Client: The target is cytochrome c from Rhizobiaceae: MRKFSLALACLLICTGAASADEIEERQALMKRNGDTMKILAPMAKGEAPFDQAAAMEGFEHFVDTANRLPDLFPETSRTGGDTEASPKIWEDQAGFQAQIDAFREDAEAAVAAAPADLASFQTAFGSVAENCGDCHETYRIEKEN

The starting minibinder is: EKSLAERYYELFRALRRENRRGSPEDFAELYRDLGGDEEAFQEFINLIVDYAMKYSDGDFFLL

A model of the two together, with the target as the first chain:
Amino acid sequence: MRKFSLALACLLICTGAASADEIEERQALMKRNGDTMKILAPMAKGEAPFDQAAAMEGFEHFVDTANRLPDLFPETSRTGGDTEASPKIWEDQAGFQAQIDAFREDAEAAVAAAPADLASFQTAFGSVAENCGDCHETYRIEKEN
Amino acid sequence: EKSLAERYYELFRALRRENRRGSPEDFAELYRDLGGDEEAFQEFINLIVDYAMKYSDGDFFLL
């Protein structure tokens, strides 16, 4: 009697929302990271003037992403939608989570540094930005085209 | 052939693959090693940024 009620409640909560929400949320976080890179990358390359306020907002977005990302890869989200998440995420969970931790550490260091000139910004941003390629090379499905 | 910045970047990436991380301290040390040549440092930063944008396929959002 109590078992049936608990099982029914758990199924309704777990099945209805979890997998679709996690894929959508991680893709939204990644889109925001991409939009952030489109602002910060030109500054780092000397193509736009350095803007400390924009840099700090961008670094804070990276920290928020790194804090929210770890729990967005449940087994039920391995397939579905248009996800390009590699099976390696679930085959090497420790390695994937360590890459997120590295990204968080670098983003937190960039915020703490609060770079006030171009050179210090480039140092902090370079450290953070390398994580984008390092993670995606291993844990995103590579497109040949 | 390869520029100084390209060689430094290849070394940096090789070290990260061996479970070493690029900390702010590591980048500050690299800046000092390249520091007599601001153009080399700028080229190194450009390589990092280009790598980040290339492997994102212009977007991070399909993960």

Consultant: All the structures and binding outcomes here are computed predictions, not measurements.

Client: The first trial makes R16Q, R21F and L62R in the binder. Arg16 contacts the target's Glu130, Asn131 and Asp134, Arg21 has no stable partner, and Leu62 lies against target Glu84. What happens?

Consultant: Predicted binding is essentially unchanged, so the starting design remains the running best. Gln16 rests on target Asp134 without the salt bridge, suggesting that bridge is dispensable here. Arg62 keeps a backbone hydrogen bond to target Glu84 but sits near the like charge of target Lys143.

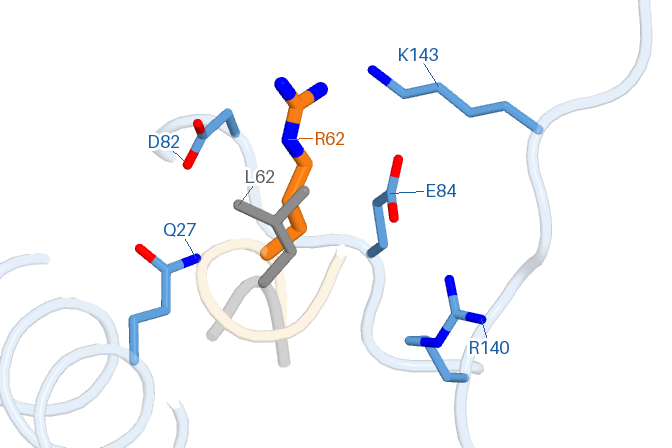
L62R is shown near target Asp82, Glu84 and Lys143, with the old side chain gray, the new one orange and target residues blue. Dashes in these pictures mark polar contacts in a single prediction; only those that persist from model to model count as bonds in the text.

Client: What about R21I, F27Y and F61M? Arg21 is unengaged, Phe27 covers target Thr123, Gly126 and Ser127, and Phe61 meets target Met30 and Lys31.

Consultant: These are predicted to leave binding about the same, and none is kept. Ile21 finds no partner, Tyr27 covers the same patch, and Met61 only brushes target Met30. Neither phenylalanine seems strictly required.

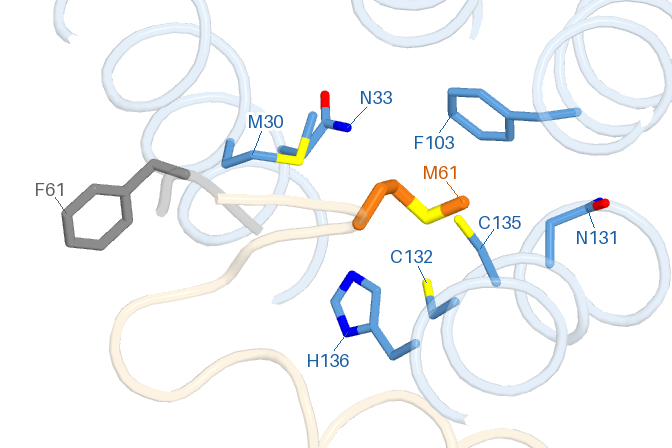
F61M is shown near target Met30, Asn33 and His136, with the old binder overlaid on the new pose.

Client: Next come F27M, A28E and M53E. Phe27 sits on that same patch, Ala28 grazes target Thr123, and Met53 touches target Met37.

Consultant: The combination is predicted to improve binding and becomes the running best. Glu53 lies against target Ala41 and forms a salt bridge with target Lys45, while Met27 only skims target Ser127 and Glu28 has no lasting contact. The new charge pair is a plausible cause, though it is not tested alone.

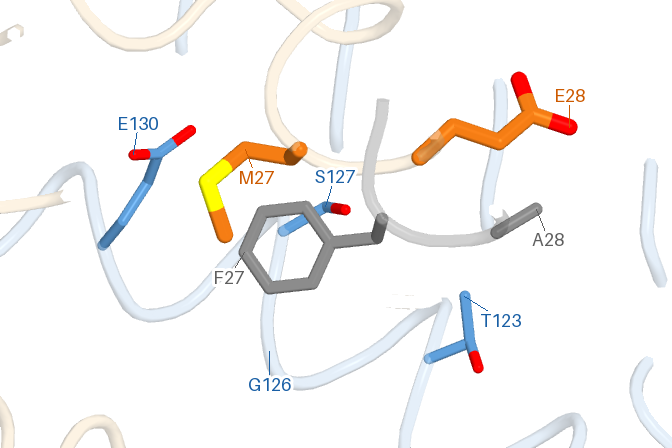
F27M and A28E are shown with target Thr123, Gly126 and Ser127.

Client: How do R21Q, K54E, Y55W and L63N fare? Arg21 is free and Lys54 grazes target Asn145. Tyr55 lies on target Gly133, His136 and Glu137, and Leu63 contacts target Arg26 and Phe73.

Consultant: They are predicted to impair binding and are dropped. Gln21 and Glu54 have no partners, and Trp55 adds contact with target Glu142 and Arg140, but Asn63 makes only glancing contacts. A small polar side chain may suit the hydrophobic area around target Phe73 poorly.

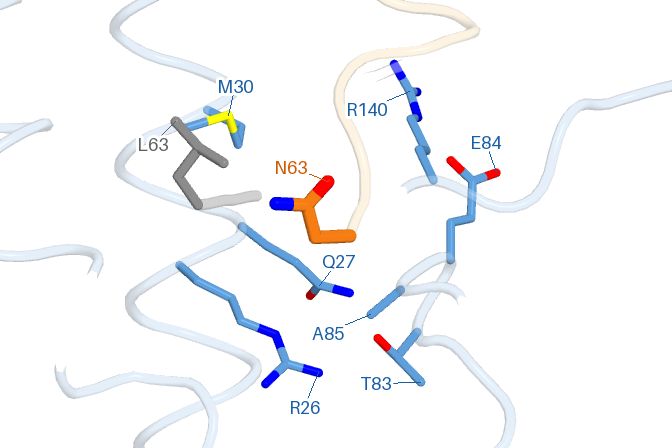
L63N is shown near target Arg26, Met30 and Arg140, with the old binder overlaid on the new pose.

Client: And F12N, I48S, V49Q and F60E? On the target, Phe12 touches Glu130, Ile48 touches Gly126, Val49 meets Ala41, Lys45 and Phe125, and Phe60 meets Lys31.

Consultant: This set is predicted to impair binding severely and is discarded. No reliable bound arrangement emerges, so new contacts cannot be assigned. Making all four residues polar probably removes too much of the nonpolar surface that binding buries.

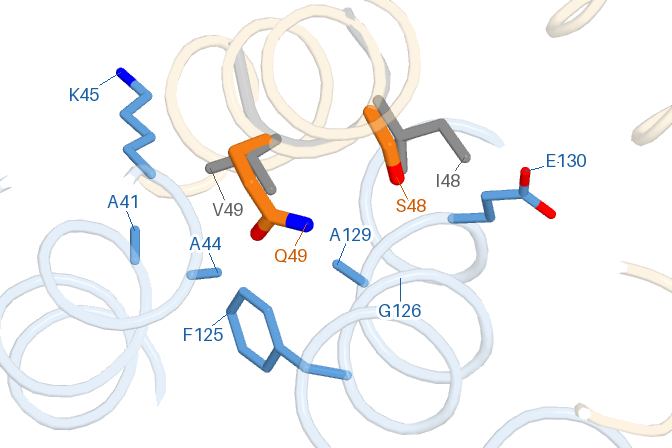
V49Q and I48S are shown with target Ala41, Lys45, Phe125 and Gly126.

Client: Then there are F12Y, N46D and L63Q. Phe12 rests on target Glu130, Asn46 grazes target Lys45, and Leu63 contacts target Arg26 and Phe73.

Consultant: The prediction is impaired binding, so the running best stands. Only faint contacts result: Tyr12 with target Ser127, Asp46 with target Lys45, and Gln63 with target Gln27, Glu84 and Arg140. Lost packing at binder positions 12 and 63 may be responsible, and Asp46 gains no compensating salt bridge.

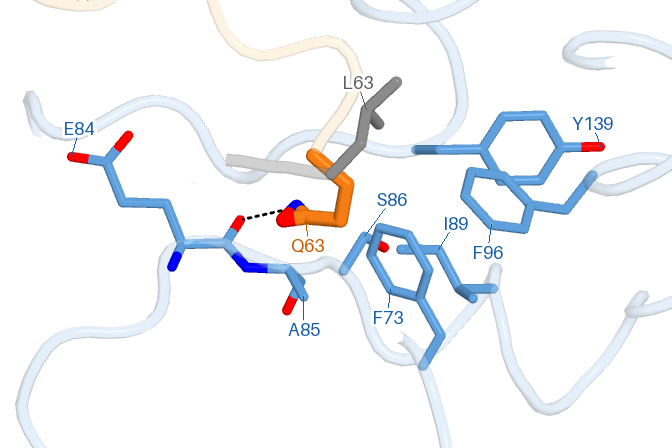
L63Q is shown with target Phe73, Glu84, Ile89 and Tyr139.

Client: What follows from A52F, Y55V and L63I? Ala52 sits against target Ala129 and Cys132, Tyr55 spans target Gly133, His136 and Glu137, and Leu63 reaches target Phe73.

Consultant: They are predicted to impair binding greatly and are not kept. Phe52 meets target Met37 and Cys132, Val55 retains only target Gly133, and the binder's Glu53 loses its salt bridge. Ile63 nestles against target Met30, Phe73, Ala85 and Arg140, so added bulk at 52 or the missing ring at 55 seems the likelier cause.

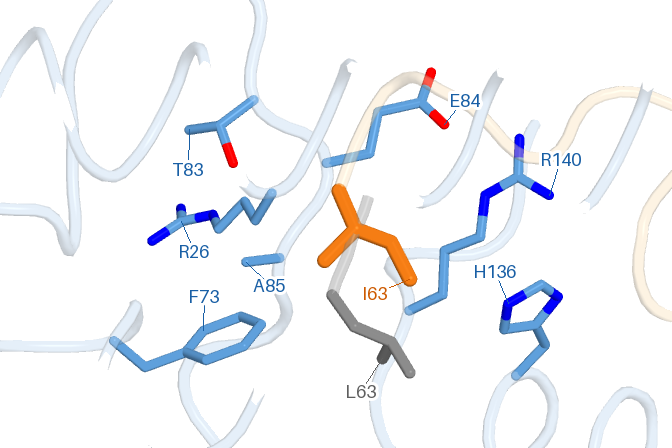
L63I is shown with target Arg26, Phe73, Ala85 and Arg140.

Client: Consider R20P, R21H, L62K and L63F. Neither arginine has a stable partner, Leu62 touches target Glu84, and Leu63 contacts target Arg26 and Phe73.

Consultant: Together they are predicted to improve binding, and all four carry forward. Phe63 settles among target Met30, Phe73, Ala85, Ile89, His136, Tyr139 and Arg140. Lys62 forms a salt bridge with target Asp82, His21 hydrogen-bonds to target Glu105, and Pro20 grazes target Ala102. The ring probably fills this largely hydrophobic pocket better than leucine, although the new polar contacts may share the credit.

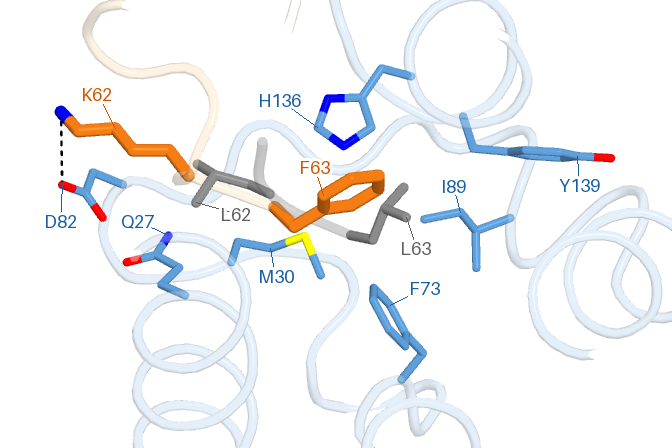
L63F and L62K are shown with target Met30, Phe73, Asp82, Ile89 and Tyr139.

Client: What of D26A, I45L, I48V and K62L? Asp26 is unengaged. Ile45 touches target Ala44 and Gln122, Ile48 touches target Gly126 and Glu130, and Lys62 pairs with target Asp82.

Consultant: This trial is predicted to impair binding and is set aside. Ala26 stays free, and Leu45 and Val48 keep the same neighbors. Leu62 retains the backbone bond to target Glu84 but cannot form the salt bridge. That loss may matter, as may the smaller side chain at 48.

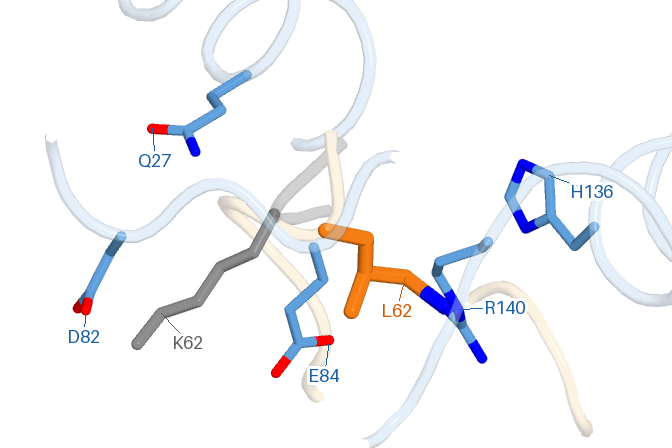
K62L is shown with target Asp82 and Glu84.

Client: Next are Q42L, F61N and F63Q. Gln42 hydrogen-bonds to target Ala44 and Gln122, Phe61 lies on target Met30 and Lys31, and Phe63 occupies the pocket around target Phe73.

Consultant: Predicted binding is heavily impaired, and the running best stays. Leu42 rests on target Lys45 without those hydrogen bonds, while Asn61 and Gln63 make no lasting contact. The binder's tail appears to need hydrophobic side chains to anchor it.

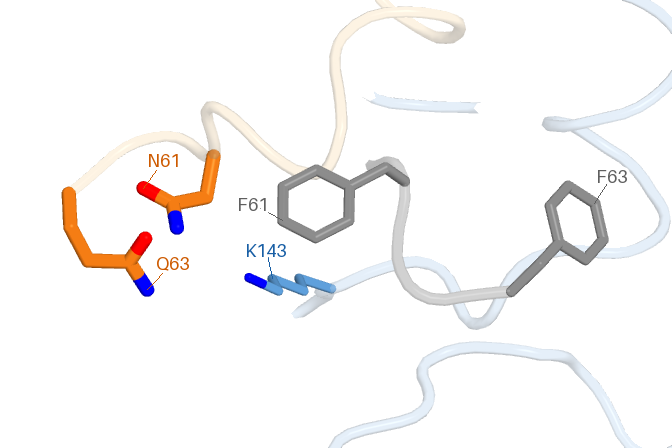
F63Q and F61N are shown with target Lys143, with the old binder overlaid on the new pose.

Client: How about Y31F, V49E and Y55D? Tyr31 hydrogen-bonds to target Thr123 and Ser127, Val49 meets target Ala41, Lys45 and Phe125, and Tyr55 both touches and hydrogen-bonds to target Glu137.

Consultant: They are predicted to impair binding sharply and are dropped. With no dependable pose, any explanation is tentative. Glu49 would put charge into a mostly nonpolar contact, Asp55 would face the acidic target Glu137, and Phe31 lacks a hydroxyl for hydrogen bonding.

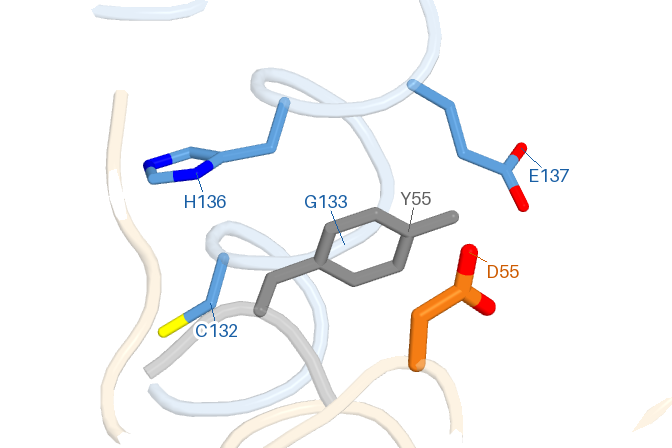
Y55D is shown near target Gly133, His136 and Glu137, with the variant overlaid on the earlier design's pose.

Client: And F41R, I45L and Y51R? Phe41 touches target Gln122, Ile45 touches target Ala44 and Gln122, and Tyr51 lies across target Glu130, Gly133 and Glu137.

Consultant: These are predicted to improve binding greatly, giving a new running best. Arg51 forms salt bridges with target Glu130, Asp134 and Glu137 and keeps a hydrogen bond to the backbone of target Gly133. Arg41 has no stable partner, and Leu45 keeps the same neighbors. A positive charge facing acids on successive helical turns is the likeliest explanation, though no trial isolates it.

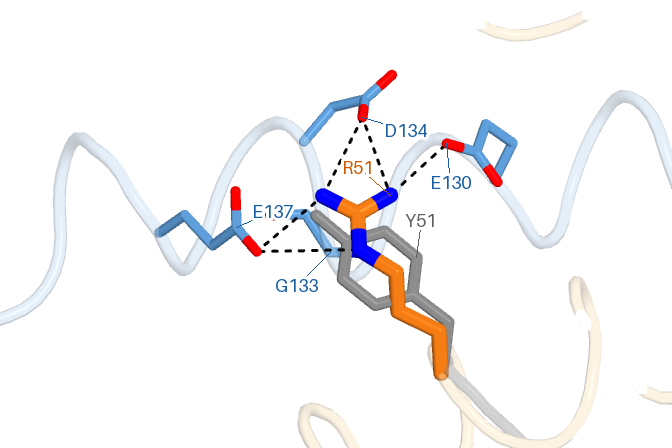
Y51R is shown with target Glu130, Gly133, Asp134 and Glu137.

Client: What do L45I, I48K and F63R do? Leu45 meets target Ala44 and Gln122, Ile48 covers target Gly126, Ala129 and Glu130, and Phe63 sits in its pocket.

Consultant: They are predicted to impair binding severely, so none is retained. Ile45 loses target Ala44, Lys48 touches target Gly126 and Glu130 without a salt bridge, and Arg63 disengages. Emptying the pocket is probably costly, and a positive charge near an acid does not guarantee pairing.

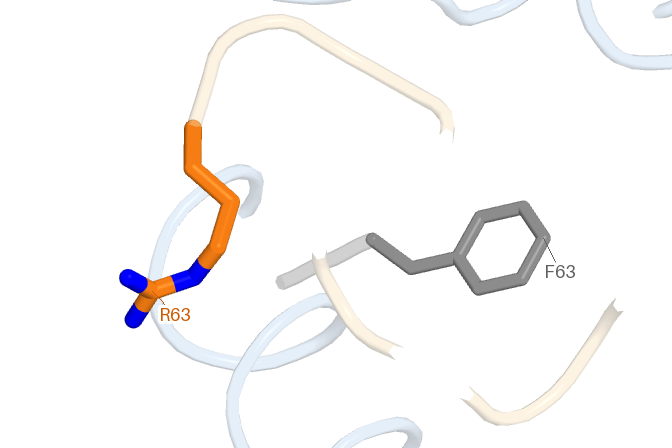
F63R is shown with the old binder overlaid on the new pose and no target residue near enough to draw.

Client: Now take Y31G, Y55A and F63R. Tyr31 currently hydrogen-bonds to target Gln122, Tyr55 covers target Gly133, His136 and Glu137, and Phe63 fills the pocket.

Consultant: A large impairment of binding is predicted, leaving the running best unchanged. Gly31 loses contact, Ala55 touches target Cys132 and His136 but gives up Glu137, and Arg63 merely brushes target Lys143. Removing three aromatic rings probably sacrifices too much packing, though their shares cannot be separated.

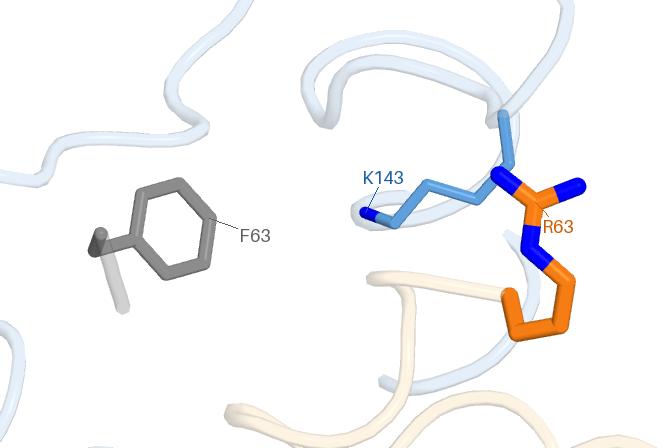
F63R is shown with target Lys143, with the old binder overlaid on the new pose.

Client: What about R16I, R51W and D59T? Arg16 forms salt bridges with target Asp106 and Asp134, Arg51 pairs with target Glu130, Asp134 and Glu137, and Asp59 grazes target Arg140.

Consultant: The set is predicted to impair binding greatly and is discarded. Ile16 touches target Glu130, and Thr59 gains a backbone hydrogen bond to target Arg140. Trp51 covers the acidic patch and hydrogen-bonds to target Glu137, but both arginines' salt bridges are gone. Covering these acids seems a poor substitute for balancing their charge.

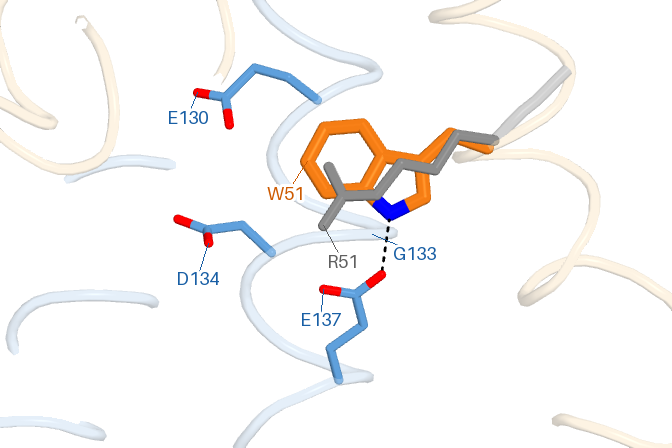
R51W is shown with target Glu130, Gly133, Asp134 and Glu137.

Client: How do F12L, Y31F and A52S turn out? Phe12 rests on target Glu130, Tyr31 hydrogen-bonds to target Gln122, and Ala52 fits against target Ala129 and Cys132.

Consultant: Predicted binding is strongly impaired, and they are dropped. Leu12 keeps its neighbor, Phe31 touches target Gln122 without the hydrogen bond, and Ser52 makes only light contact. The binder's Gln42 also loses its hydrogen bonds. A weakened polar network around target Gln122 and a hydroxyl in alanine's snug site could both contribute.

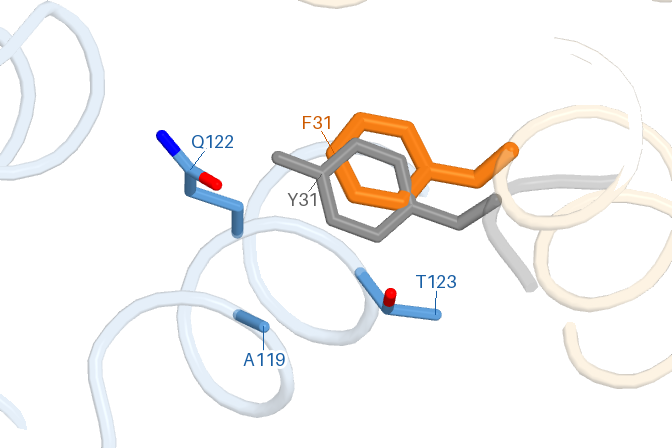
Y31F is shown with target Ala119, Gln122 and Thr123.

Client: Then come Y9W, A52V and F60V. Tyr9 hydrogen-bonds to target Glu130, Ala52 meets target Ala129 and Cys132, and the backbone of Phe60 bonds to target Arg140.

Consultant: These are predicted to impair binding by a wide margin and are not kept. Trp9 touches target Glu130 without a hydrogen bond, Val52 retains only target Cys132, and Val60 skims target Arg140. The lost bonds may matter, and position 52 again seems to have little room beyond a methyl group.

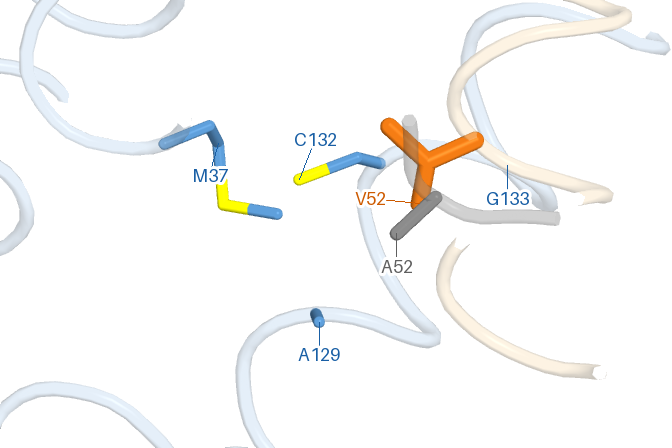
A52V is shown with target Met37, Ala129, Cys132 and Gly133.

Client: And R16Y, H21R, L45Q and F61D? Arg16 pairs with target Asp106 and Asp134, and His21 bonds to target Glu105. Leu45 touches target Ala44 and Gln122, and Phe61 covers target Gln27, Met30 and Lys31.

Consultant: They are predicted to impair binding severely, so the running best holds. Tyr16 only grazes target Asp134, Arg21 just reaches target Ala102, Gln45 keeps the same neighbors, and Asp61 retains only target Lys31. Losses in charge pairing and tail packing probably add up.

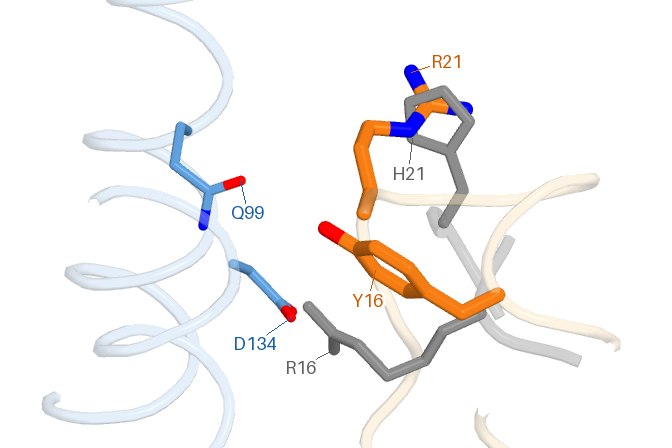
R16Y and H21R are shown with target Gln99 and Asp134, with the old binder overlaid on the new pose.

Client: Which design is best overall?

Consultant: The one from the twelfth trial, which is predicted to bind far better than the start and has a confidently modelled interface. It carries R20P, R21H, F27M, A28E, F41R, I45L, Y51R, M53E, L62K and L63F: EKSLAERYYELFRALRRENPHGSPEDMEELYRDLGGDEEARQEFLNLIVDRAEKYSDGDFFKF

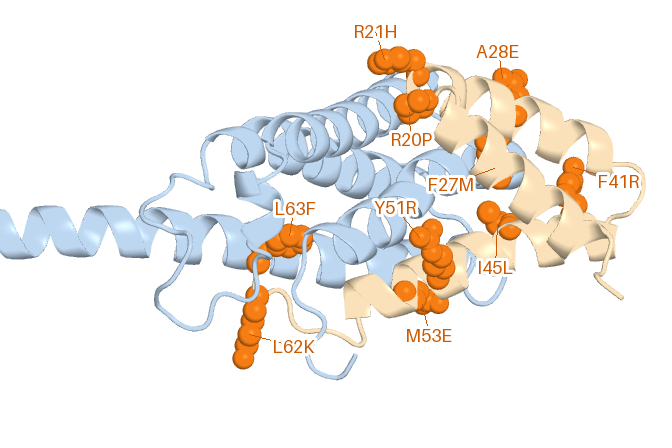
The whole final complex is shown with the target pale blue, the binder pale orange and side chains that differ from the start as orange spheres.

Client: So what does this target want from a binder?

Consultant: The mutations come in groups, so preferences at single positions are inferences. The predictions favor matched charges: Arg51, supported by Arg13 and Arg16, against the target's Glu130, Asp134 and Glu137 patch, Glu53 against target Lys45, and Lys62 against target Asp82.

They also favor a hydrophobic tail, with Phe63 in the pocket around target Phe73 and a nonpolar residue at 61 beside target Met30. Along the binder's third helix, Leu45, Ile48 and Val49 supply nonpolar packing, small Ala52 fits against target Ala129 and Cys132, and Tyr55 covers target His136 and Glu137. The binder's Tyr9, Tyr31 and Gln42 add hydrogen bonds.

The predictions disfavor designs with polar or charged side chains at binder positions 48, 49, 61 or 63, larger residues in place of Ala52, replacements for those three tyrosines, or too little positive charge facing the acidic patch.